Reading a Minibinder Interface on Thioredoxin

The surface of thioredoxin covered by this binder centres on a loop with exposed hydrophobic side chains, bordered by helices that carry polar, charged and aliphatic groups. The binder, a helical miniprotein of 85 residues, lay across it with its second and fourth helices.

Target sequence: MKIEILGSGCSKCKELEKRAKEAISRKGLKIDVEHIYDNDKIIERNVFVTPALSIDGKVVVSGRVPSVDELLLLIK

Starting binder sequence: SLNSLDAAVDTLREAAEAAETKRQVFAVLGGLFETSKALVAAGPSGEVERISQKIIRILESLRRRFPDEEIQDAISLILYLAARN

All structures, and all judgments of whether a mutation strengthened, weakened or preserved binding, were computed rather than measured.

In the starting model, binder residues F26, L29, F33 and K37 of helix 2 met the target loop from N46 to V49. Helix 4 ran from E70, paired with target K12, past target F48 and I43, to R84, paired with target D40. This design served as the first running best.

The predicted effect of Y80T on affinity was beneficial. On helix 4, the tyrosine had rested against target N39, D40 and I43 and hydrogen bonded to D40. Threonine kept the contacts with N39 and I43 and bonded to N39 instead. Binder D73 and S76 gained hydrogen bonds to target S8 and N39 respectively, while binder F33 and L77 lost touch with target I43. The smaller side chain may have let the helix settle differently. Y80T was carried forward.

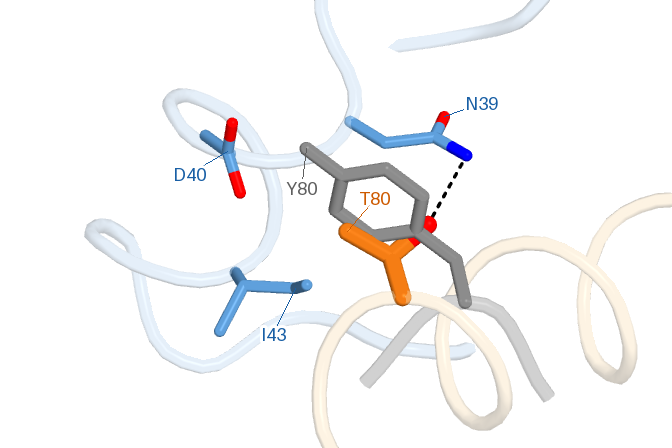
Y80T, with the old side chain in gray, the new one in orange, and target N39, D40 and I43 in blue. In every panel, a dashed line is a polar contact in that particular model; the text goes by what most predictions agree on, which may be fewer bonds.

Set against the running best, F33A was computed to be far worse. This helix 2 phenylalanine had covered target N46, V47 and F48. With alanine, the binder could not be placed reliably on the target, suggesting that the ring helped to anchor it.

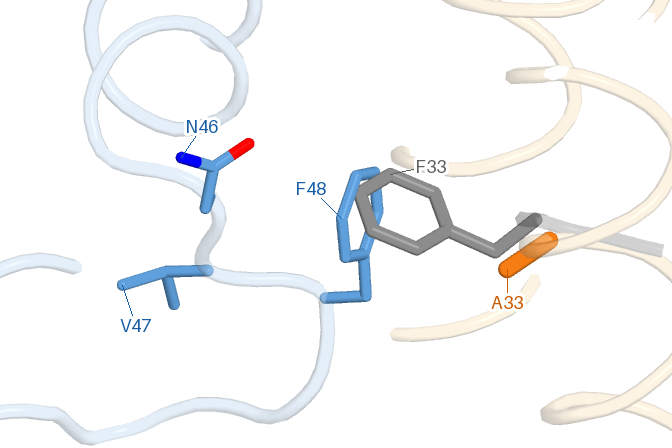
F33A beside target N46, V47 and F48.

The next mutant modelled was F33M, and it appeared to impair binding severely. Methionine reached only target F48, and binder L29, A74 and I78 all lost their contact with that residue. A flexible hydrophobic chain was apparently no substitute for a broad, rigid ring.

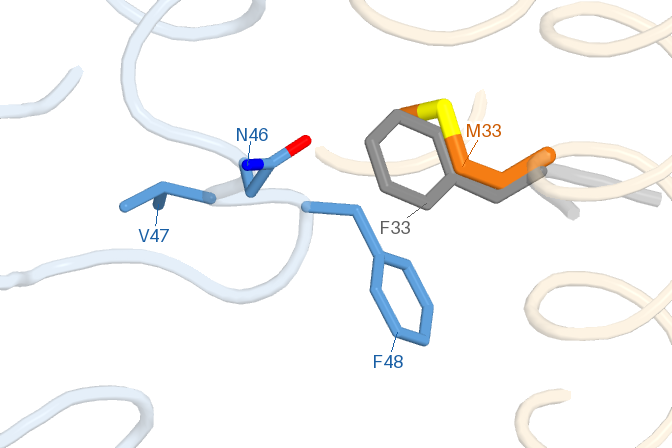
F33M beside target N46, V47 and F48.

With A74S and L77I together, the binder was predicted to rank far above the running best. Both lie on helix 4. Alanine 74 had simply touched target F48, whereas serine hydrogen bonded to its backbone. At position 77, isoleucine kept leucine's contacts with target I42 and F48 and exchanged N39 for I43, a more hydrophobic partner. Binder S76 also gained a backbone hydrogen bond with target N39. Neither mutation was tested alone, so the gain belongs to the pair, and both were kept.

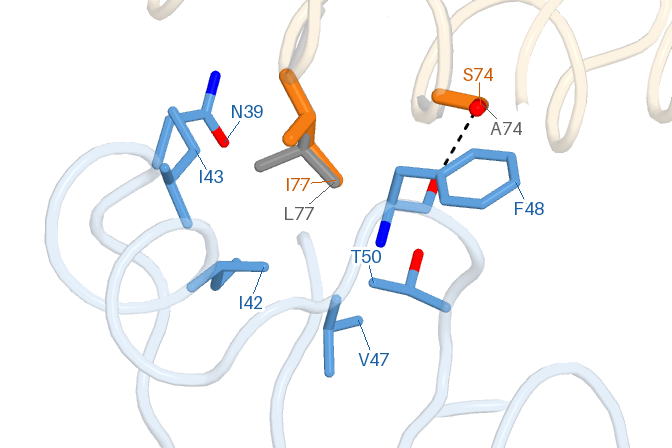
A74S and L77I among target N39, I42, I43 and F48.

For E70Q, the expected effect on affinity was favorable. The helix 4 glutamate had formed a salt bridge with target K12. Glutamine instead lay against target V49 and hydrogen bonded to the backbone of T50 and G63, while binder E69 gained a bond to target S11. An amide can donate hydrogen bonds as well as accept them, which may have been worth more than an exposed ion pair. This mutant became the running best.

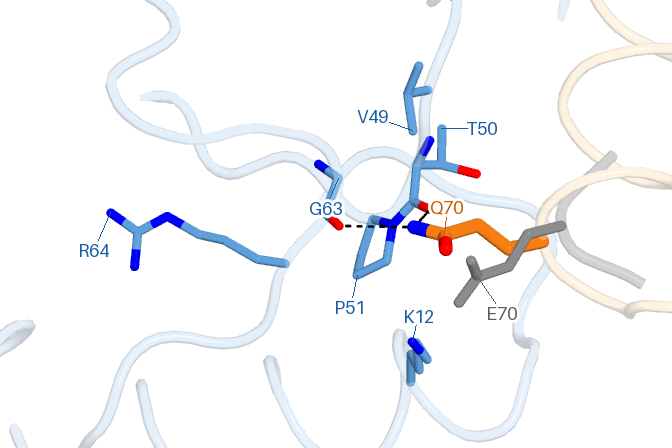
E70Q with target K12, V49, T50 and G63.

Compared with that design, S74I came out far worse in the prediction. Isoleucine touched target F48 and V49 but had no hydroxyl to bond to the F48 backbone. Despite new contacts elsewhere on helix 4, binder F26, L29 and F33 lost contact with target V49, F48 and V47 respectively. The added bulk probably pushed helix 2 away from the loop.

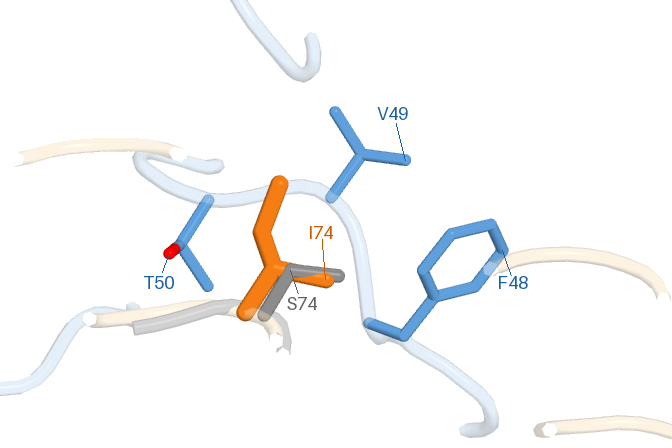
S74I next to target F48, V49 and T50.

When Q70H was modelled, it appeared to weaken binding. Histidine leaned on target K12, giving up glutamine's contact with V49 and its bonds to the T50 and G63 backbone. The bond from binder E69 to target S11 also went. The ring presumably could not put its polar atoms where the amide had been.

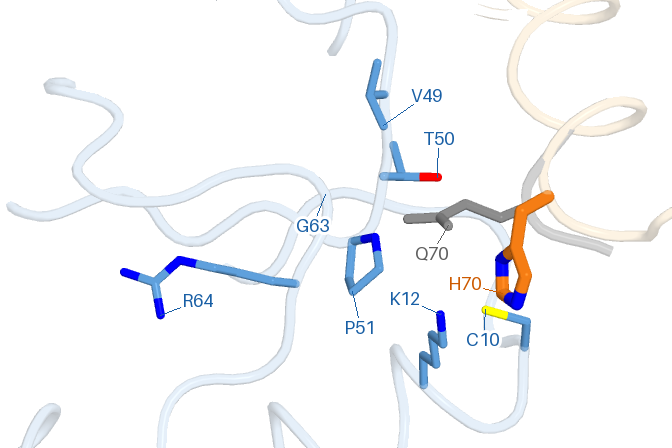
Q70H with target K12, V49, T50 and G63.

With F33K, the binder's predicted rank fell below the running best. Lysine retained target F48 but not N46 or V47, and binder L29 and I78 came off F48 as L81 moved onto it. This again pointed to a need for the ring. The contacts did not explain why the penalty was milder than methionine's, which was judged against an earlier running best.

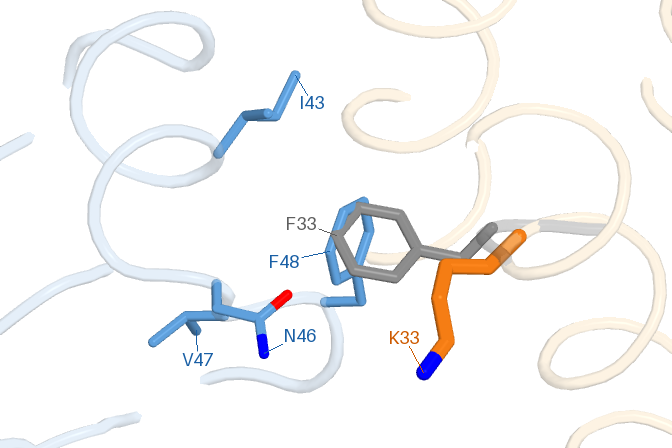
F33K beside target I43, N46, V47 and F48.

No effect on affinity was expected from G30A. The helix 2 glycine had only grazed target F48, and alanine made fuller contact with it, as did binder S74. Since F48 was already well surrounded, an extra methyl group may have had little to add. Glycine was retained.

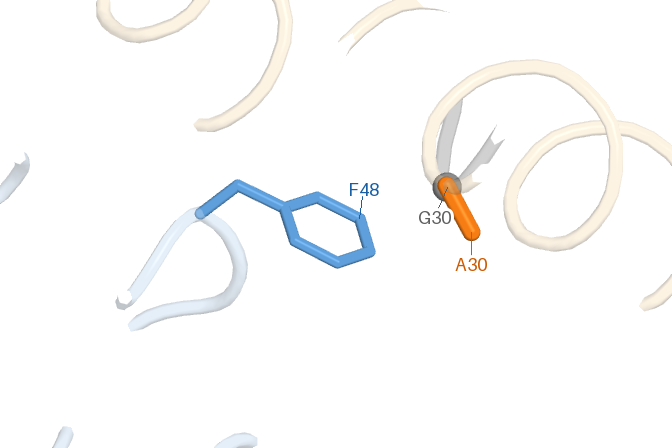
G30A next to target F48.

Relative to the running best, R84F was computed to be worse. Arginine, near the end of helix 4, had formed a salt bridge with target D40, whereas phenylalanine found no lasting partner. Losing the charge pair was the likely cost.

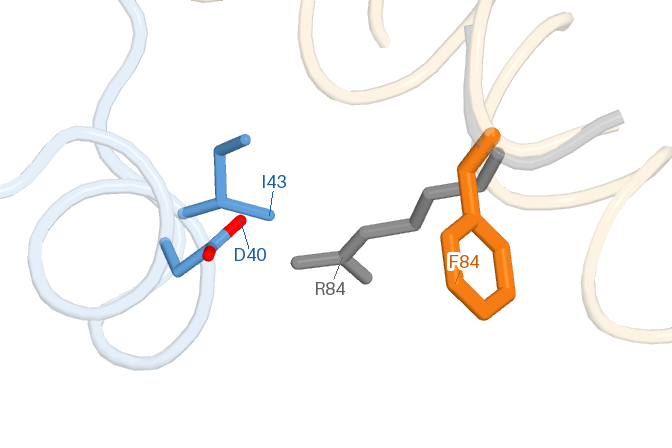
R84F near target D40 and I43.

Modelling of K22E suggested that it left binding about the same. The helix 2 lysine had sat near target K12, another positive charge, and glutamate made no persistent contact. Reversing the charge might seem helpful, but no salt bridge formed, and solvent may already have screened the repulsion. The mutation was not kept.

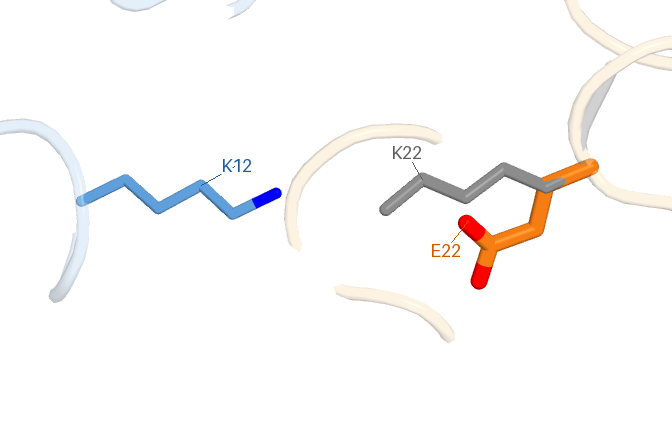
K22E shown with target K12.

With G30E, the binder was predicted to rank alongside the running best. Glutamate lay against target F48, which glycine had scarcely reached. As with alanine, extra contact brought no evident benefit, so this position seemed tolerant, and it remained glycine.

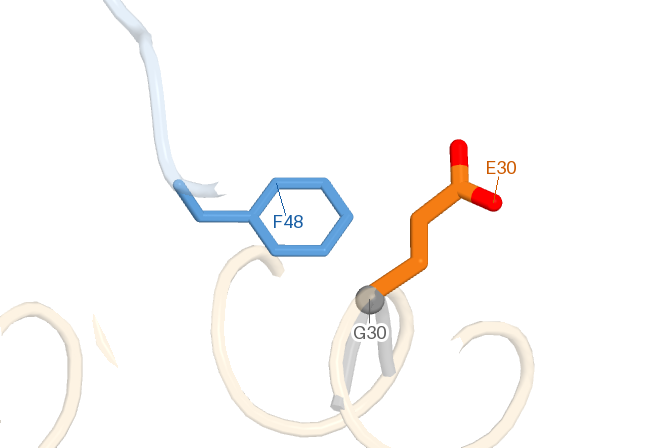
G30E next to target F48.

The expected effect of E69L on affinity was negligible. On helix 4, glutamate had touched target C10 and hydrogen bonded to S11. Leucine held no stable contact, and binder Q70 lost its packing against target V49. These contacts apparently contributed little, and the running best stood.

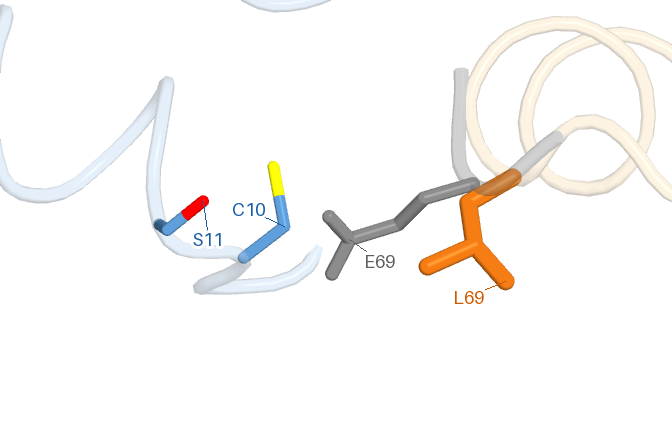
E69L near target C10 and S11.

Against the running best, I78M was predicted to be worse. The helix 4 isoleucine had pressed against target F48, but methionine only brushed it, and binder F33 lost contact with target V47. The compact, branched side chain probably supported the hydrophobic cluster better.

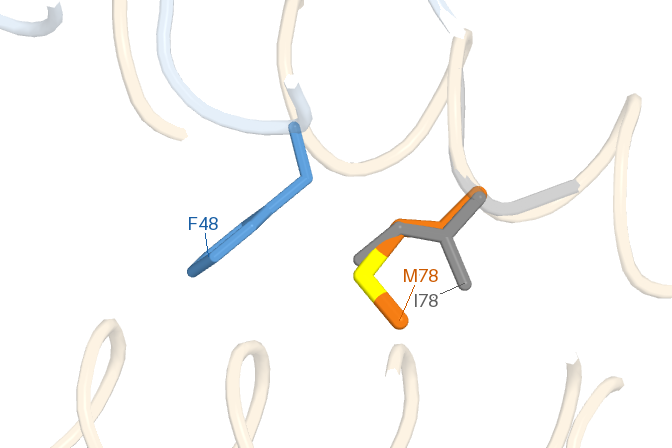
I78M beside target F48.

In the model of T80L, binding appeared to be impaired. Leucine touched target N39, D40 and I43, much as the original tyrosine had, but lacked threonine's hydrogen bond to N39. Binder S76 also lost its bonds to N39, and binder I77 shifted from target I42 to N39. Both larger residues thus seemed to disfavor the polar network around this asparagine.

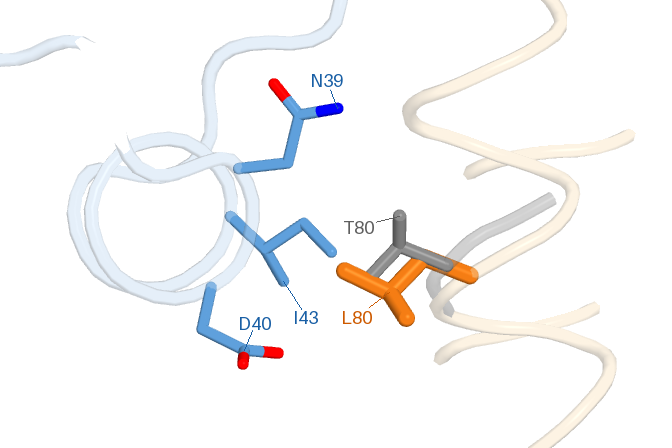
T80L with target N39, D40 and I43.

With Q70Y, the binder was expected to rank below the running best. Tyrosine spread over target K12, T50, P51 and G63 without making glutamine's hydrogen bonds to the backbone, and binder E69 lost its bond to target S11. Broader contact apparently did not make up for well-placed polar groups.

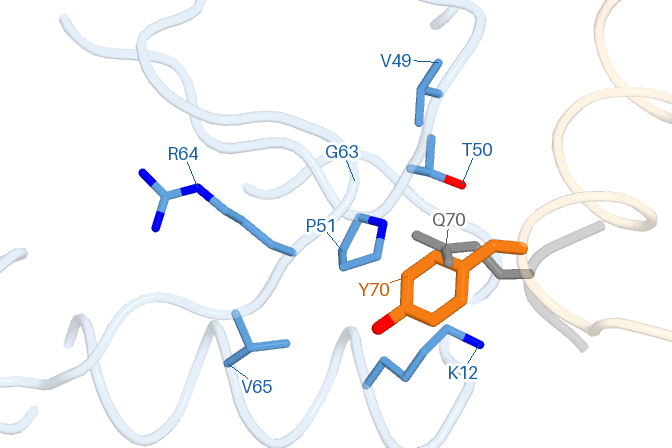
Q70Y among target K12, T50, P51 and G63.

The best design overall carried E70Q, A74S, L77I and Y80T, all on helix 4. It was predicted to bind far better than the start, and its interface was modelled with confidence.

Final binder sequence: SLNSLDAAVDTLREAAEAAETKRQVFAVLGGLFETSKALVAAGPSGEVERISQKIIRILESLRRRFPDEQIQDSISIILTLAARN

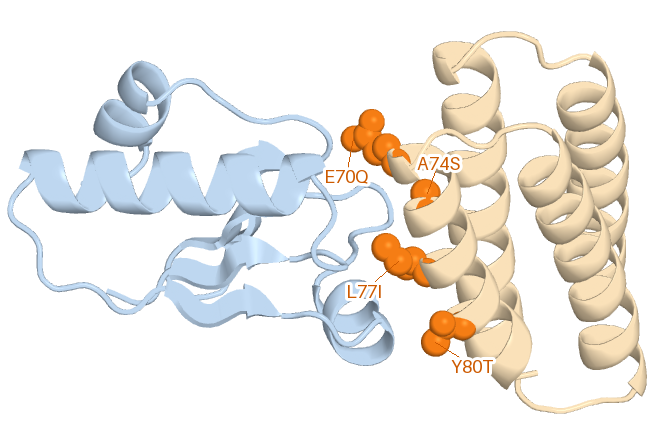
The final complex, with thioredoxin in pale blue, the binder in pale orange, and side chains that differ from the start as orange spheres.

Taken together, the predictions favored a hydrophobic cluster around target F48, built on an aromatic ring at binder position 33 and a branched isoleucine at 78, with binder F26 and L29 also lining the loop. Serine at 74, bonded to the target backbone, was favored in combination with isoleucine at 77. Around this core, the preferred side chains were polar ones with specific partners: glutamine at 70 for the backbone of target T50 and G63, threonine at 80 for target N39, and arginine at 84 for target D40.

Binder positions 22, 30 and 69 tolerated the mutations tried. The changes to avoid, on these predictions, were above all removing the ring at 33 and putting hydrophobic bulk at 74, followed by glutamate or a ring at 70, methionine at 78, a large residue at 80, and loss of the salt bridge at 84.